User: How does a binder hold a site that mixes exposed strand backbone, greasy side chains and a polar rim? The target is Type 1 fimbrial protein from Enterobacteriaceae.

Target sequence: MRNQMNNCMKLLAIAVLSTAGMSAASAATQGTLTITGNVVDQTCEVDASQLTRTVDLGDITQGAIMAAAQNASVTSKPLTFDVTKCPASTTGVGIKFEYTTDATNTQYLENTGNGKGVLLGITDDTDTLVTPGNVVNAANLNGGNATVNAKVQAYRTAAADADVTAGNIASTATVTVVMN

Starting minibinder: NIYIFLLSENADSEKEAKEDYEKQKKEMKDFPKNSPDYDEEEEKKSLKQFKRFYEKILEKFNQ

Predicted complex (target, then binder):
């Protein structure tokens, strides 16, 4: 079962999303948007299965890491968030990322695994790193729908090949849907 | 193995936040056990970090 939330939404349709988009999470203050003509706005929606998930970037060999330049990306996976039901008055929507940085390489996420020489970074679709508290915006908000195209990428951080050691790389980030 | 775990901050209630946390926590515990590189101390460290993020999310409901 990938996401209990999806099952509940399927079975209870009413839970759905129609108004519950906590849109106001980061702001606990996400207000009702009102459109002229007596429309009571709701917030943009992203399926809970996209907001709480595990992304497996797979394995990469020490040799492949050692072949890469320091700070080069050695593997990546998309982090796509499908946004729906944005009110007509919405001018922008995005995903805000929060995470603990590595103590030394503050552009990357802290690793809780035993592997060394590689760290994860979050980027937009132009490979620009996203620092904690910053937002990847949807580029194509249209008709209440948009896609936020972020990526999670693994970067060689070791300056010397001897500092690359086998082990898991694991990191955590929190995500928030944010609107303008 | 290279993993990132995401936790939503968009829960509308403390109950929903807890449900999200517990679901992802279970996946974190189940997922690594099938890895040949499973390490109990890595799991503890990851779960501790994950709990710290969850506790920060709960702060918004204590305002």

Expert: It must satisfy that backbone while covering the greasy surface. Here the binder's first strand pairs with target strands on both sides, and its helices meet the rim. All structures and outcomes here are computed predictions about the interface, not measurements. Each mutant is compared with the best design so far, the reference.

User: Binder D12, in a loop, has no lasting target contact. Should I worry about D to Y at position 12?

Expert: Yes, binding is predicted to worsen. The mutant has no reliable placement, which the old contacts don't explain.

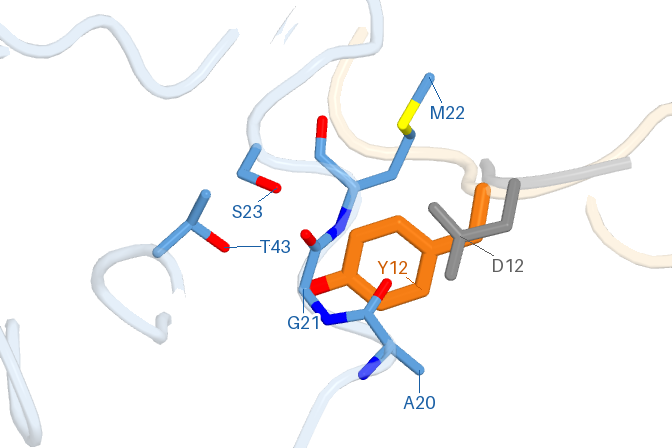
D to Y at position 12, overlaid on the reference pose near target M22, S23 and T43, with the old side chain gray, the new orange and target residues blue. Throughout, dashed lines are the polar contacts of just the one model drawn; the discussion ignores those that don't recur across predictions.

User: Binder Y3 rests against target D56 and pairs with the backbone of I169 and S171. If the reference acquires Y to A at position 3, which way does binding move?

Expert: Upward, most likely, and this becomes the reference. Alanine keeps the pairing, while binder D20 and K23 gain contacts with target T52 and some other rim contacts go. Removing the ring may let the helices settle differently.

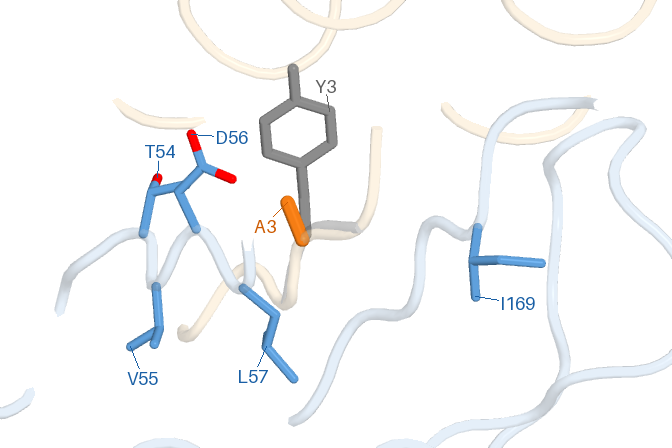
Y to A at position 3, with target T54, D56 and I169.

User: Binder D20, in the first helix, touches and hydrogen-bonds to target T52. Tell me what D to S at position 20 does to affinity.

Expert: It lowers predicted affinity sharply. No trustworthy bound arrangement emerges, perhaps because serine is too short to reach that threonine.

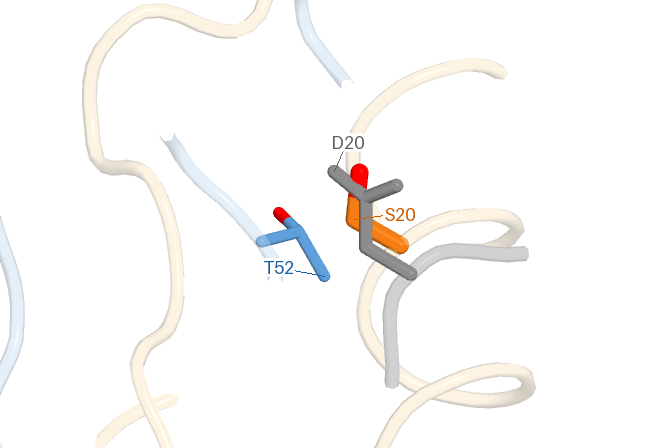
D to S at position 20, with target T52.

User: Binder N1 bonds through its backbone to target D59 and I169. How does binding shift with N to S at position 1?

Expert: It is predicted to strengthen, so the edit is kept. Serine adds a side-chain hydrogen bond to target D59 and a backbone bond to N168, probably securing the strand's tip.

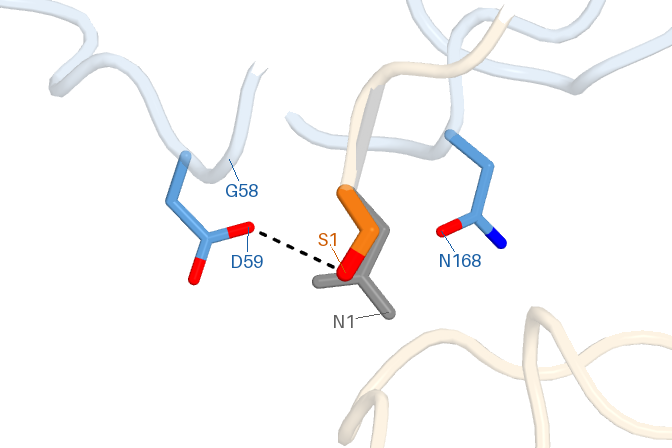
N to S at position 1, with target G58, D59 and N168.

User: Binder A3 pairs with target I169 and S171, while binder S8 nestles against target L51 and bonds through its backbone to L51 and T52. Are A to Y at position 3 and S to Y at position 8 together likely to make the binder stickier?

Expert: No, it is predicted to be far less sticky, with no dependable placement. Two rings may crowd the strand. Tyrosine at position 3 is already disfavored, but position 8's share is unknown.

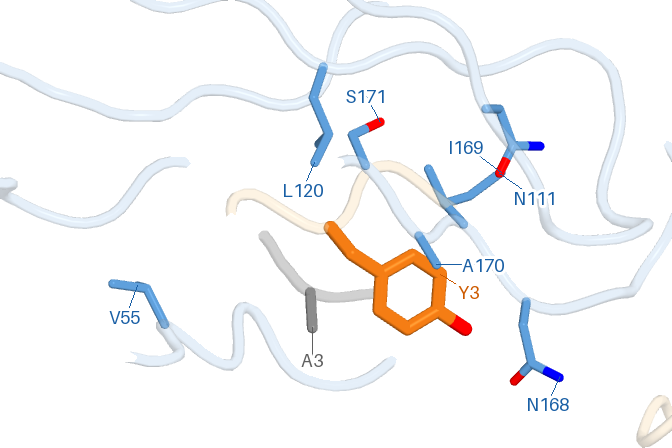
A to Y at position 3, overlaid on the reference pose near target V55, I169 and S171.

User: Binder Q24 lies against target T52 and R53, hydrogen-bonding to R53's backbone and to T54. Should I worry about Q to H at position 24?

Expert: Yes, predicted binding worsens greatly. The bound arrangement becomes uncertain; a rigid ring probably cannot reproduce the flexible amide's bonds.

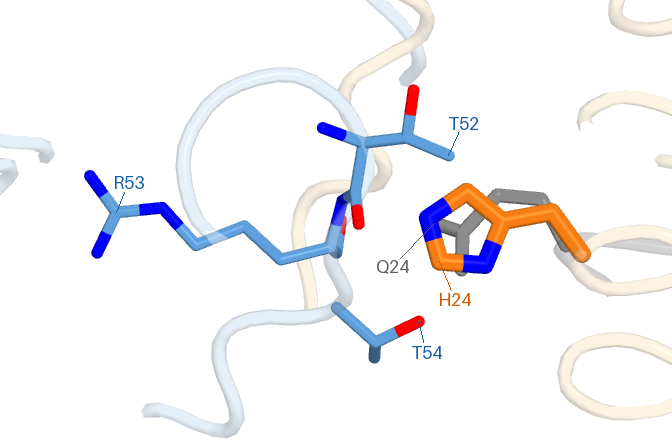
Q to H at position 24, with target T52, R53 and T54.

User: Binder P32 grazes target N168, and binder E42 touches target G113 and N114, bonding to N114 and N168. With P to F at position 32 and E to G at position 42, which way does binding move?

Expert: Far upward in the prediction, and both edits join the reference. F32 sits against target A170, G42 only brushes the target, and binder S35 and D39 bond to target N168 and N114, respectively. New packing, removing a helical proline or a rearranged loop could each help, but neither edit is isolated.

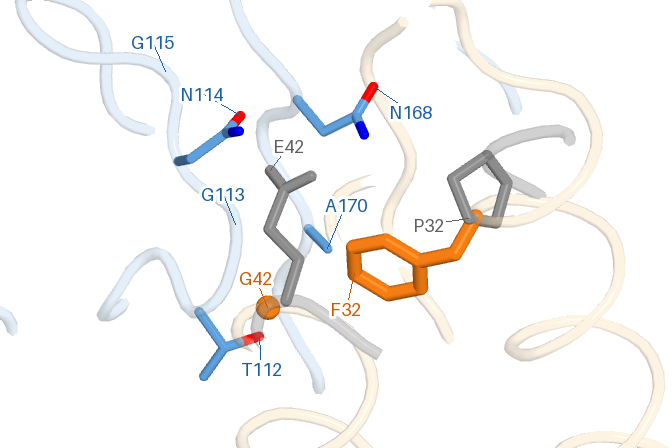
P to F at position 32 and E to G at position 42, with target G113, N114, N168 and A170.

User: Binder F50, in the second helix, leans on target T172. Tell me what F to L at position 50 does to affinity.

Expert: It raises predicted affinity and is carried forward. Leucine scarcely reaches T172, but binder M28 now meets that residue, suggesting that the smaller side chain makes room.

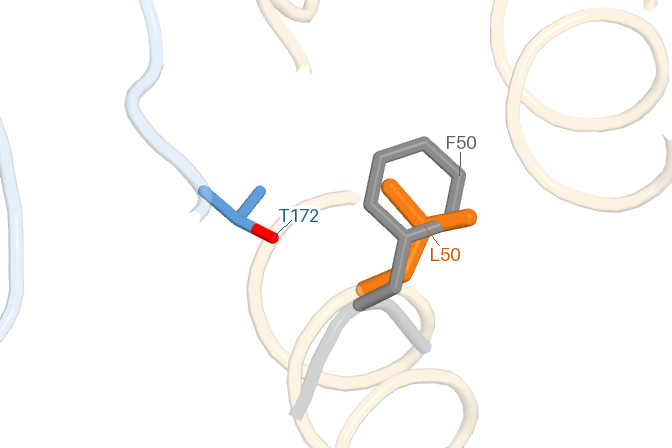
F to L at position 50, with target T172.

User: Binder L6 pairs with target R53 and touches R53 and V175; binder F31 contacts target N168. How does binding shift with L to K at position 6 and F to I at position 31?

Expert: It is expected to weaken greatly. Lysine instead meets target Q50, L51 and T52, I31 skims target T54 and D56, and binder positions 6 and 8 lose their pairing. A charge avoiding a greasy pocket is a plausible cause, though the edits aren't separated.

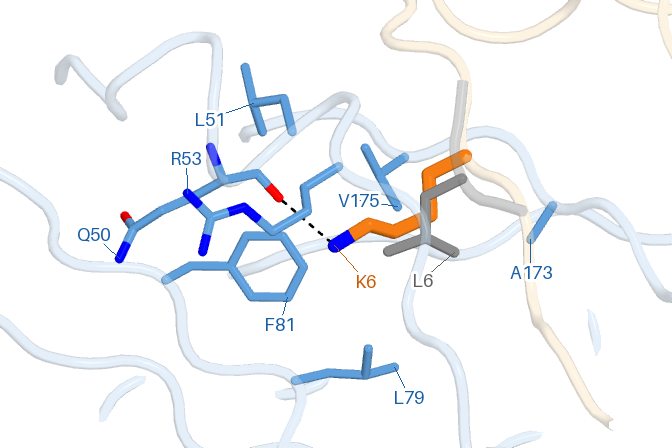
L to K at position 6, with target Q50, L51, R53 and V175.

User: Binder A3 makes only backbone bonds, to target I169 and S171. Is A to E at position 3 likely to make the binder stickier?

Expert: No, predicted binding is about unchanged, so alanine stays. Glutamate keeps the pairing and touches target T54 and D56, but repulsion from D56 may cancel any gain.

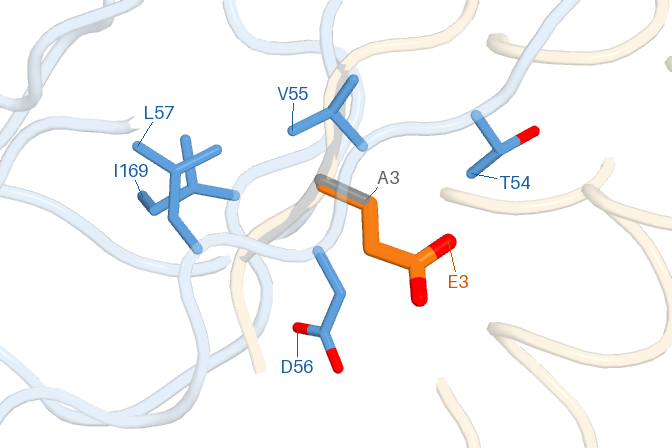
A to E at position 3, with target T54, D56 and I169.

User: Binder G42 just brushes target T112 and G113. Should I worry about G to S at position 42?

Expert: No, it seems to leave modelled binding alone, and glycine stays. Serine meets target G113 and bonds to N114's backbone, while binder D39 loses its bond there, possibly an even trade.

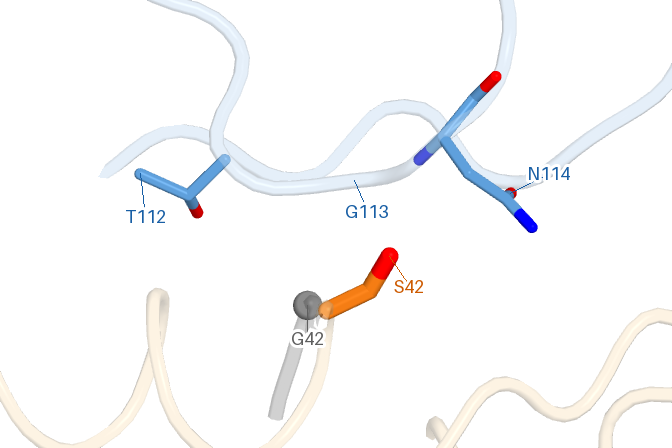
G to S at position 42, with target T112, G113 and N114.

User: Binder I2 pairs with target L57 and G58 and sits among L57, I60, L120 and I169. With I to V at position 2, which way does binding move?

Expert: Probably nowhere; the prediction stays flat and the reference stands. Valine keeps all those contacts, so a slightly shorter branched side chain apparently suffices.

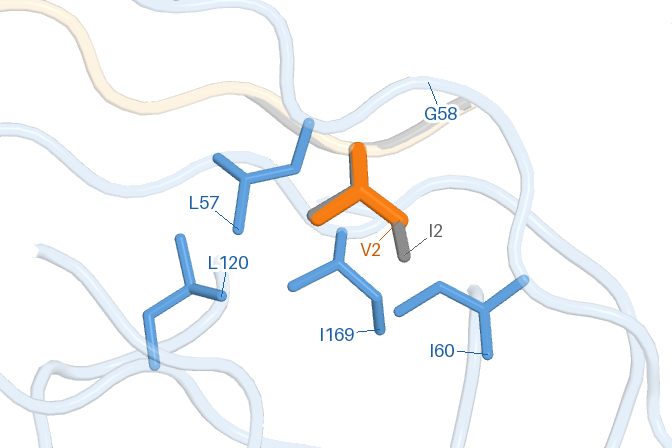
I to V at position 2, with target L57, I60, L120 and I169.

User: Binder A3 still pairs with target I169 and S171. Tell me what A to T at position 3 does to affinity.

Expert: It leaves predicted affinity about the same and isn't kept. Threonine makes the same bonds, suggesting that this position works mainly through its backbone.

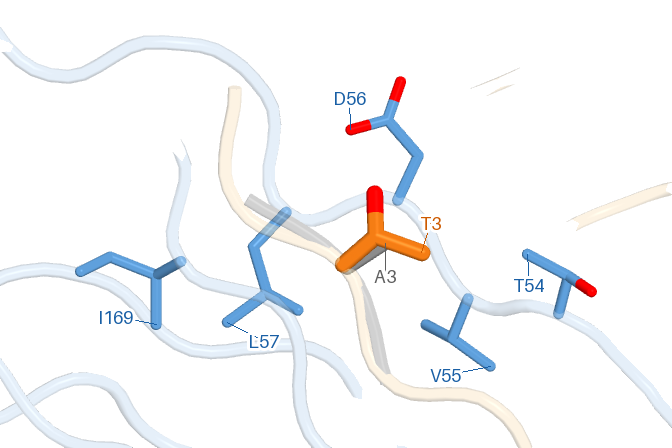
A to T at position 3, with target T54, D56 and I169.

User: Binder F31 rests on target N168. How does binding shift with F to H at position 31?

Expert: It is not expected to shift, so phenylalanine stays. Histidine only grazes target N168, I169 and A170, but binder F32 takes up contact with N168, perhaps compensating.

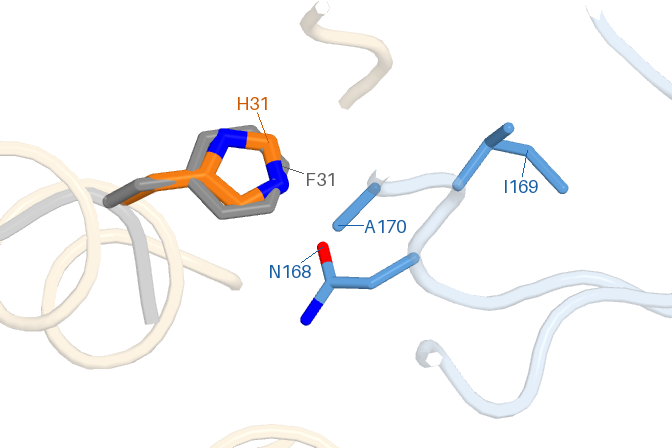
F to H at position 31, with target N168, I169 and A170.

User: Binder D37, in a loop, hardly reaches target N168. Is D to N at position 37 likely to make the binder stickier?

Expert: No, computed binding is much the same, and the reference holds. Asparagine finds no stable partner, so this charge seems to matter little.

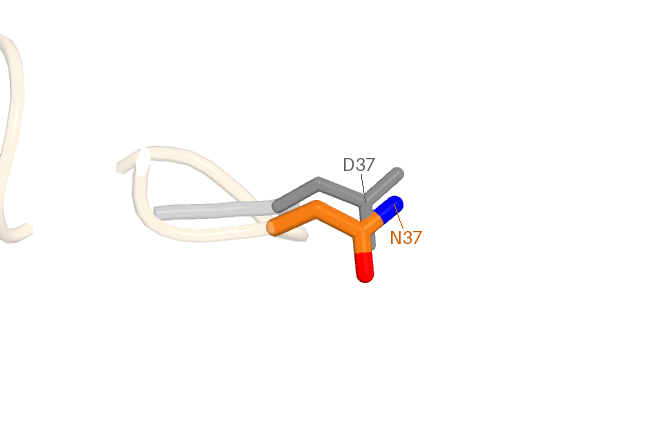
D to N at position 37, with no target residue near enough to draw.

User: Binder I4 pairs with target V55 and touches V55, I122 and V152. Should I worry about I to A at position 4?

Expert: No, predicted binding holds about level, though isoleucine stays. Alanine retains the pairing and the V152 contact, and binder L6 now reaches target L79, which may offset the lost packing.

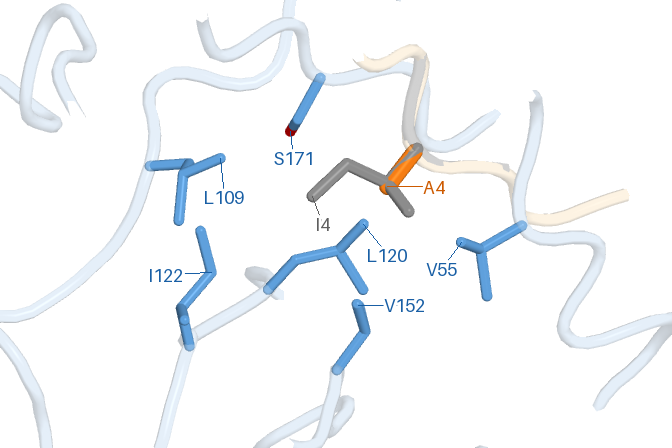
I to A at position 4, with target V55, I122 and V152.

User: Which design ranks best, and what does this target want?

Expert: The best carries S1, A3, F32, G42 and L50. It has a confidently modelled interface and is predicted to bind far better than the start.

Its sequence: SIAIFLLSENADSEKEAKEDYEKQKKEMKDFFKNSPDYDEEGEKKSLKQLKRFYEKILEKFNQ

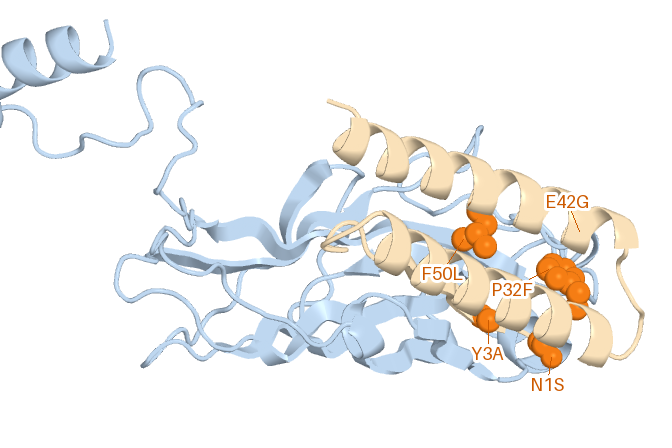
The final complex, target pale blue and binder pale orange, with side chains that differ from the start as orange spheres.

The predictions favor continuous backbone pairing along binder positions 1 to 8, with serine at 1 and greasy side chains at 2 and 6. Position 2 tolerates valine, position 4 tolerates alanine, and position 3 accepts alanine, threonine or glutamate. At the rim, they favor binder D20 and Q24 against target T52 to T54, leucine at binder position 50, and F32 combined with glycine or serine at 42.

They disfavor tyrosine at 3 or 12, serine at 20 and histidine at 24. Bulk at 8 and charge at 6 also look risky, although that evidence comes only from paired edits.